# A helical minibinder on a hemerythrin domain

The starting design is a 63-residue minibinder whose two helices lie against a hemerythrin domain-containing protein from Streptosporangiaceae.

Target: MADDLQRALAVGNELIAIHARFRDQLATLRAQAAGHPPQLDMDLKTHCLTFCEALHEHHQGEDHIGFPLLEQHFPTLRPVLEKLRDEHVVVARIYHDLTEALRREDLRQLRADLDRLTAELESHFDYEEEQLVAALNQLPGPA

Starting design: DEEEEKEILYMYLYDLRFMLIFFIFYYYVYEDDDDEDDEILEKFLEFIERMVERLEEMLERDR

A model of the two together, with the target as the first chain:
Amino acid sequence: MADDLQRALAVGNELIAIHARFRDQLATLRAQAAGHPPQLDMDLKTHCLTFCEALHEHHQGEDHIGFPLLEQHFPTLRPVLEKLRDEHVVVARIYHDLTEALRREDLRQLRADLDRLTAELESHFDYEEEQLVAALNQLPGPA
Amino acid sequence: DEEEEKEILYMYLYDLRFMLIFFIFYYYVYEDDDDEDDEILEKFLEFIERMVERLEEMLERDR
Repeated sequence: MADDLQRALAVGNELIAIHARFRDQLATLRAQAAGHPPQLDMDLKTHCLTFCEALHEHHQGEDHIGFPLLEQHFPTLRPVLEKLRDEHVVVARIYHDLTEALRREDLRQLRADLDRLTAELESHFDYEEEQLVAALNQLPGPA
Repeated sequence: DEEEEKEILYMYLYDLRFMLIFFIFYYYVYEDDDDEDDEILEKFLEFIERMVERLEEMLERDR
């Protein structure tokens, strides 16, 4: 049915799916950091850096592609999208701090920054999904 | 190590899928919007190129 095709292309469901992967990987990073001896090994360092890079690219795609397209279709979402972009700045400051902790090989600070990032991303993903998923899943396609 | 890298690869693939679906759906709905779409299309192509580079780097490390 045409409705099934529209649901298969529903961007809101894909947003939830990618956020779930970020949540899972962040939980893995936190567990790895908490279980380590006092030394920061290269496997944890590499995993943290590649996670931060993936998160950066995800938010860059939203800021420069996804949110502009969404705003064109739903102009009334502009205040929500502006808040989400502001939250991306906050998140970016945290993963910047995290990469500095990695450079200094400061495992205590890394654990603290991972906790901060988790709290911010959980709030950010919840807000984004609350505000955007229903709207994205209600896009009817051409009538 | 290899499993960790595969999980990050999947995150990039999911993000590519997310952006592609969003881009296709949006263009399917807005067939006649020309000038503003050129800038967004350029950003989308740049995003794709960066993601392909990241995927290629990961595949080279797996060799």

The binder's first helix supplies most of the interface, with M11, D15, F18 and F22 facing the target's helices. A loop passes the target's H73, and the second helix runs back from target L69 to E53. All structures and binding changes here come from computation, with nothing measured in a laboratory.

Substitutions always refer to the binder, and the residues they contact belong to the target. Each mutant is built on, and compared with, the running best.

## The flanks of the interface

The first mutant is I40→A, at a second-helix residue that rests on the target's P68 and L69. According to the prediction, it makes the binder worse at holding the target. No reliable pose emerges, perhaps because alanine is too short to cover this nonpolar patch.

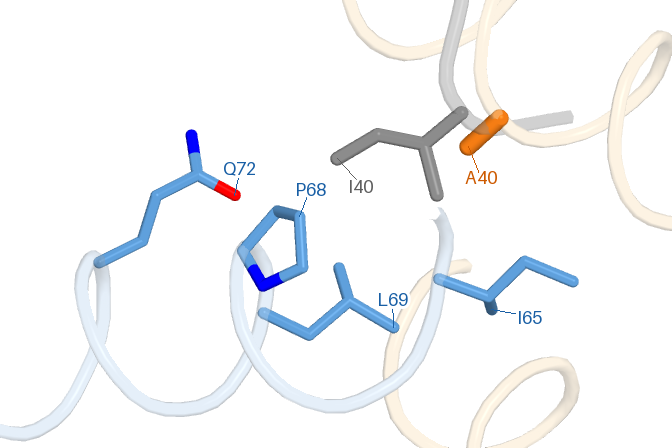
I40→A beside target I65, P68, L69 and Q72, with the old side chain gray, the new one orange and target residues blue. These views use one predicted model apiece and draw its polar contacts as dashes; the text goes by what most predictions agree on, which may be fewer bonds.

The next mutant pairs I40→A with E7→K, where the first-helix glutamate forms a salt bridge with R21 and touches Q25. The pair is probably a weaker binder, by computation. K7 finds a salt bridge with D24 and a hydrogen bond to T28, but A40 makes no lasting contact. The missing isoleucine could account for the decline, as it does harm alone.

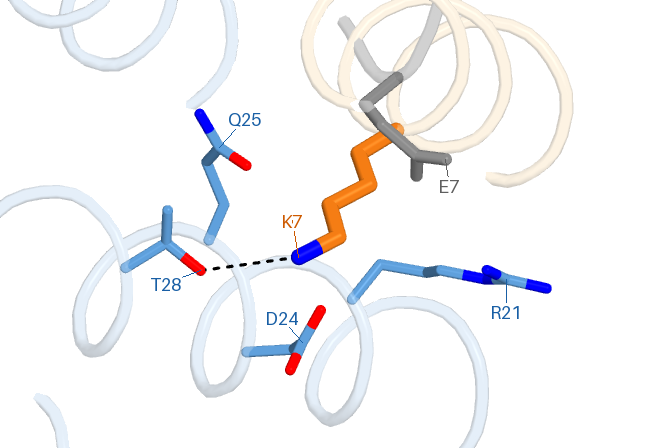
E7→K near target R21, D24, Q25 and T28.

## The two helical faces

M11→Y replaces a first-helix methionine nestled among the target's R21, F22, Q25 and F51. Against the target, this mutant is predicted to perform far worse than the running best. It cannot be placed with confidence, suggesting that a rigid ring does not fit where a flexible chain does.

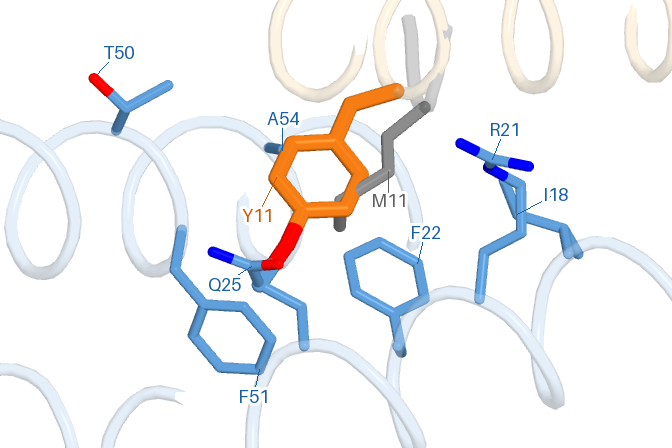
M11→Y among target I18, R21, F22, Q25, T50, F51 and A54.

M11→H puts a smaller, polar ring in the same pocket. Relative to the running best, it is expected to bind far more weakly. Again the pose is uncertain, and both ring shape and the cost of burying polar atoms may contribute.

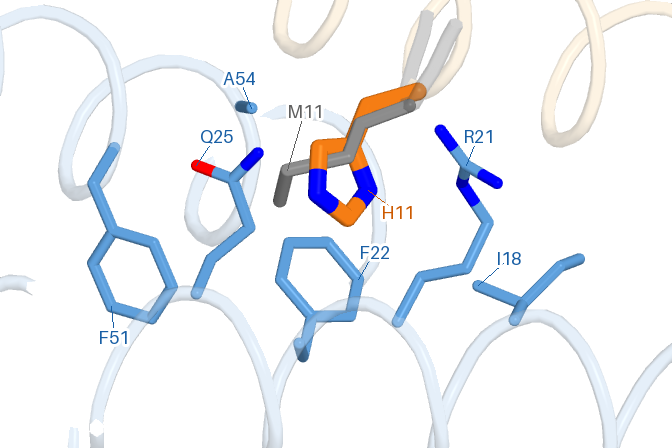
M11→H among target I18, R21, F22, Q25, F51 and A54.

Y12→F and Y14→S come together on the first helix, where Y12 touches A54 and Y14 lies along A17, I18 and R21. Once both are made, the modelled interaction is about as strong as before. F12 spreads over T50, E53 and A54, while S14 hydrogen-bonds to R21. Neither tyrosine seems essential, although a gain at one could mask a loss at the other.

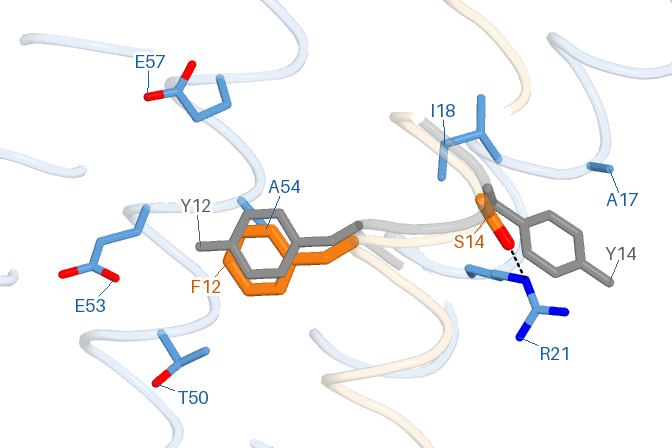
Y12→F and Y14→S with target A17, I18, R21, T50, E53, A54 and E57.

F47→S changes a second-helix ring that lies over G61 and I65. The prediction makes this binder far worse at holding the target. No dependable pose is found. Glycine leaves a hollow on a helix surface, which phenylalanine can presumably fill and serine cannot.

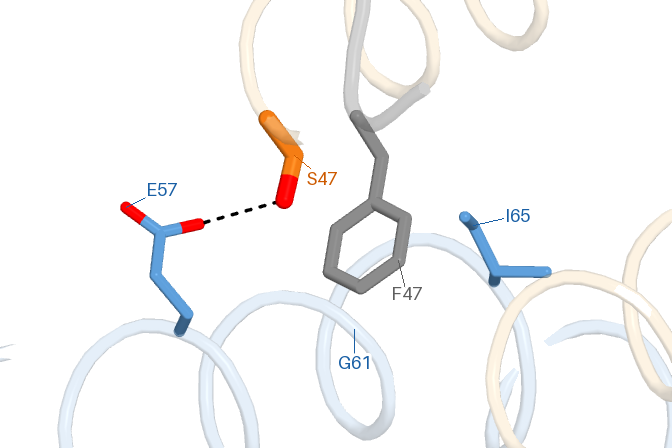
F47→S opposite target E57, G61 and I65.

M11→I returns to the pocket lined by R21, F22, Q25 and F51. It is computed to be a roughly neutral change. Isoleucine gives up F51 but reaches I18 and keeps the other contacts, so the pocket appears to accept aliphatic chains more readily than rings. The starting design remains the running best.

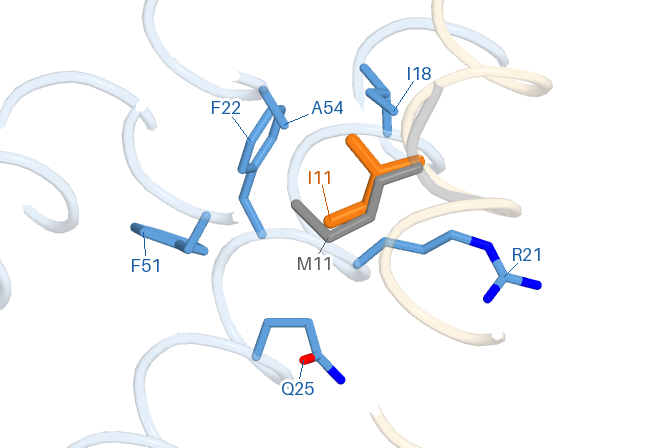
M11→I among target I18, R21, F22, Q25, F51 and A54.

## The loop and the first helix

V29→K alters a loop valine that only grazes the target's G141. This mutant is predicted to perform better than the running best, and takes its place. K29 lies against H73, and nearby the backbone of binder Y26 hydrogen-bonds to H73 while binder Y27 meets L69. Although binder Y30 loses its own hydrogen bond to H73, the loop seems to settle more favorably.

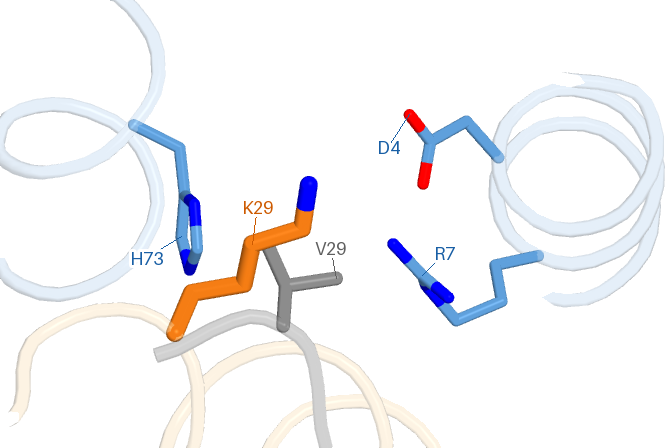
V29→K with target D4, R7 and H73, the old binder laid onto the new pose.

E4→R and Y14→L change opposite edges of the first helix's contact patch. E4 now hydrogen-bonds to Q32 and touches H47, while Y14 touches A17 and hydrogen-bonds to R21. Relative to the running best, predicted binding is weaker. R4 gains a salt bridge with D43, but L14 merely leans on R21. Losing that hydrogen bond, which serine could also make, may matter, though neither substitution is isolated.

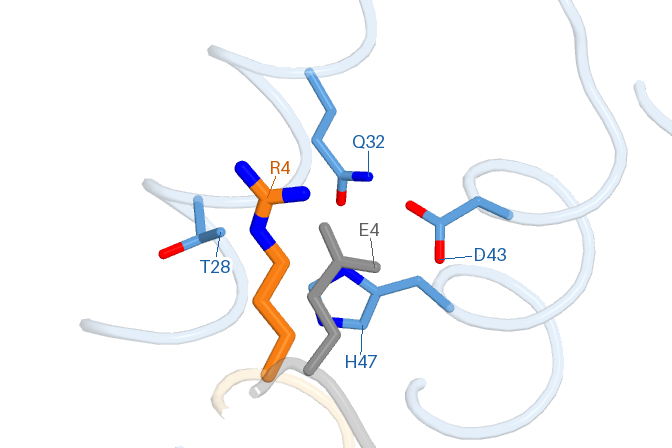
E4→R near target T28, Q32, D43 and H47.

K29→I replaces the loop lysine beside H73. Once it is made, the modelled interaction is undermined. Isoleucine still touches H73, but binder Y26 loses its hold on that residue and Y27 leaves L69. Touching H73 is apparently not enough, and lysine may permit a loop arrangement that branched valine and isoleucine do not.

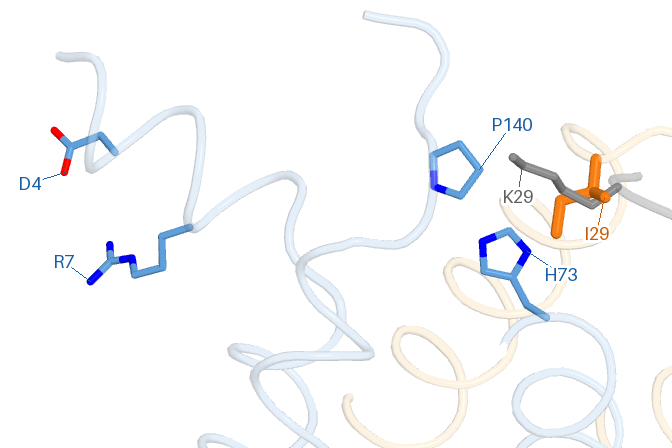
K29→I with target D4, R7, H73 and P140.

Y12→R exchanges the ring resting on A54 for a positive charge. According to the prediction, the binder holds the target less well. R12 keeps A54 and forms salt bridges with E53 and E57, so its own contacts do not explain the result. The binder's R50 and R54 already pair with those glutamates in the starting design, and another arginine may crowd them.

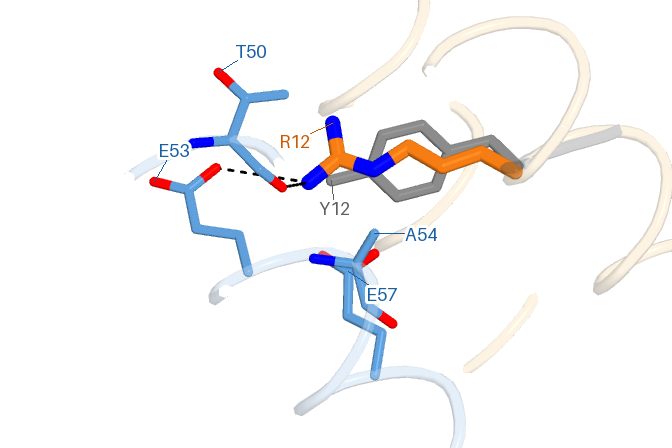
Y12→R facing target T50, E53, A54 and E57.

F18→Q changes a first-helix ring set against E14, L15 and H58. Computation marks it as a probably poorer binder. Glutamine only brushes L15, I18 and H58, suggesting that this recess needs a broad nonpolar side chain.

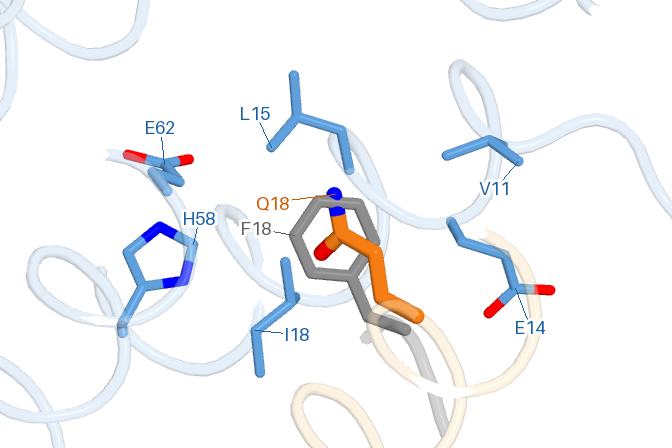
F18→Q among target V11, E14, L15, I18, H58 and E62.

## Along both helices

I8→A and F44→I shrink a residue on each helix: I8 touches Q25, H47 and T50, and F44 touches I65. Against the target, the mutant is expected to perform far worse than the running best. It has no trustworthy pose. Lost packing is a plausible cause, but it cannot be assigned to either site.

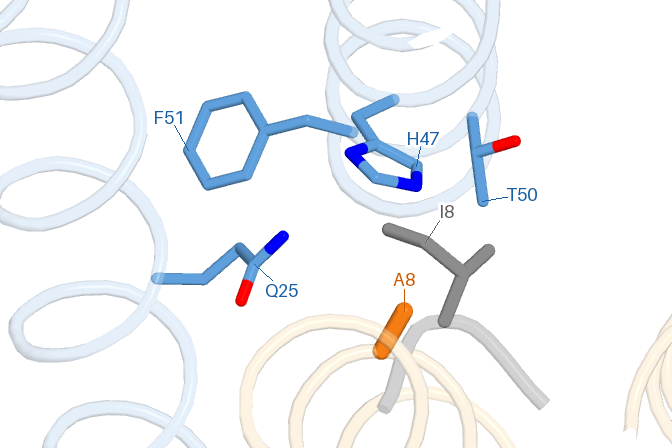
I8→A near target Q25, H47, T50 and F51.

E7→K now comes with Y28→S. E7 pairs with R21 and touches Q25, whereas Y28, in the loop, has no persistent partner. Relative to the running best, the pair is predicted to bind better, and both substitutions are carried forward. K7 again engages D24 and T28, and S28 stays free of the target. The new salt bridge may help, but so may shedding an idle aromatic ring, and no mutant separates the two.

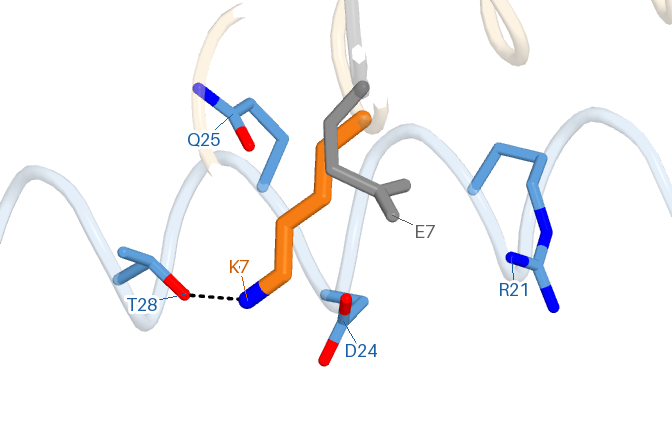
E7→K beside target R21, D24, Q25 and T28.

I21→N and R61→N replace a first-helix isoleucine lying on E14 and a second-helix arginine that skims T46. Once they are made, the computed interaction is greatly weakened. N21 shifts to V11, and N61 has no stable contact. Asparagine offers less nonpolar surface and favors helices less than either original residue, so the cost could arise at either position.

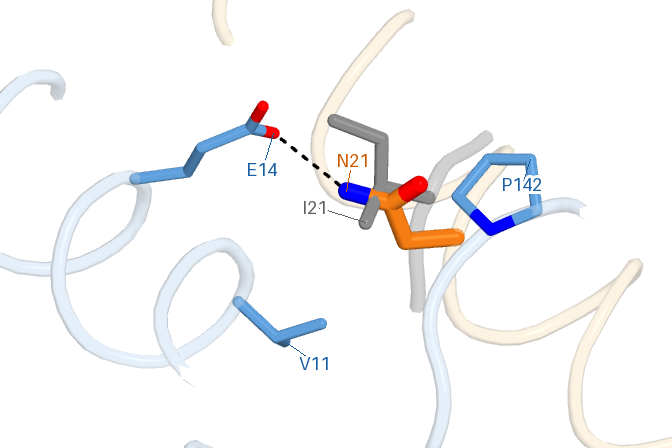
I21→N with target V11, E14 and P142.

K43→I changes a second-helix lysine lying along H64 and I65. The prediction leaves the binder no better or worse at holding the target, and the running best stands. Isoleucine touches the same residues, implying that the lysine contributes mainly through its hydrocarbon stem.

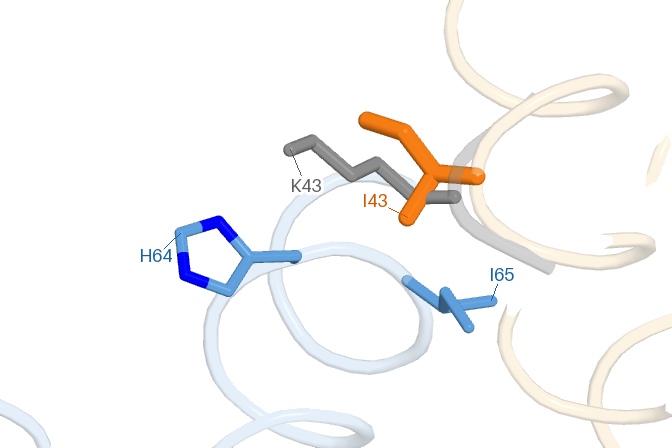
K43→I against target H64 and I65.

I8→K replaces the first-helix isoleucine now resting on H47 and T50. By computation it is probably a better binder, and it becomes the running best. K8 keeps H47, while binder M11 extends to T50 and A54 and an unfavorable approach between binder D1 and target D43 disappears. Lysine forms no salt bridge, so the benefit may lie in how the helix reseats.

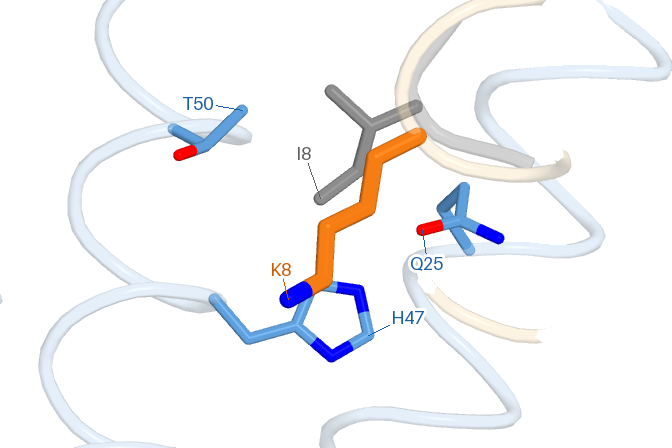
I8→K near target Q25, H47 and T50.

D15→M changes a first-helix aspartate that touches I18 and hydrogen-bonds to both the side chain and backbone of H58. Against the target, this mutant is predicted to perform far worse than the running best. No convincing pose remains. Methionine cannot reproduce those hydrogen bonds, which likely fix the helix in position.

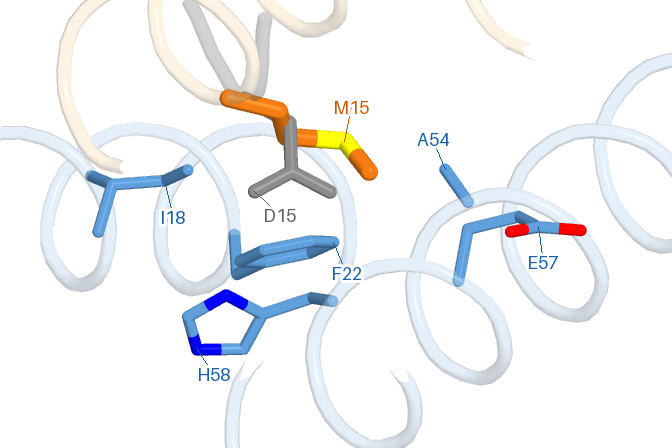
D15→M among target I18, F22, A54, E57 and H58.

## The assembled interface

The best design overall carries E7→K, I8→K, Y28→S and V29→K. It has a confidently modelled interface and is predicted to bind far better than the starting design.

Final design: DEEEEKKKLYMYLYDLRFMLIFFIFYYSKYEDDDDEDDEILEKFLEFIERMVERLEEMLERDR

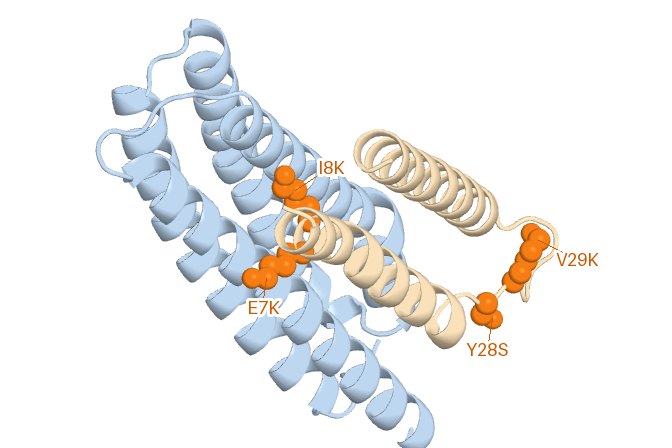
The final complex, with the target pale blue, the binder pale orange and side chains that differ from the start as orange spheres.

In this model, binder Y26 is surrounded by target R7, V11, L69, L70, H73 and F74. Neither K7 nor K29 appears among the final contacts, so their earlier pairings should not be regarded as fixed anchors.

The predictions favor a nonpolar interface around a polar anchor, the binder's D15 bonded to target H58. They favor methionine or isoleucine at binder position 11 in the pocket by target F22, phenylalanine at 18 against L15 and H58, phenylalanine at 47 over G61 and I65, and isoleucine at 40 on P68 and L69. Toward the edges, they prefer lysine at 8 and 29 and, as a pair, lysine at 7 with serine at 28. Position 43 accepts lysine or isoleucine, and 12 appears to suit an aromatic ring.

They disfavor rings at 11, methionine in place of the aspartate at 15, and smaller or more polar residues at 18, 40 and 47. The combinations I8→A with F44→I, I21→N with R61→N, and E4→R with Y14→L are also best avoided. An added salt bridge, as with arginine at 12, is no assurance of better predicted binding on this target.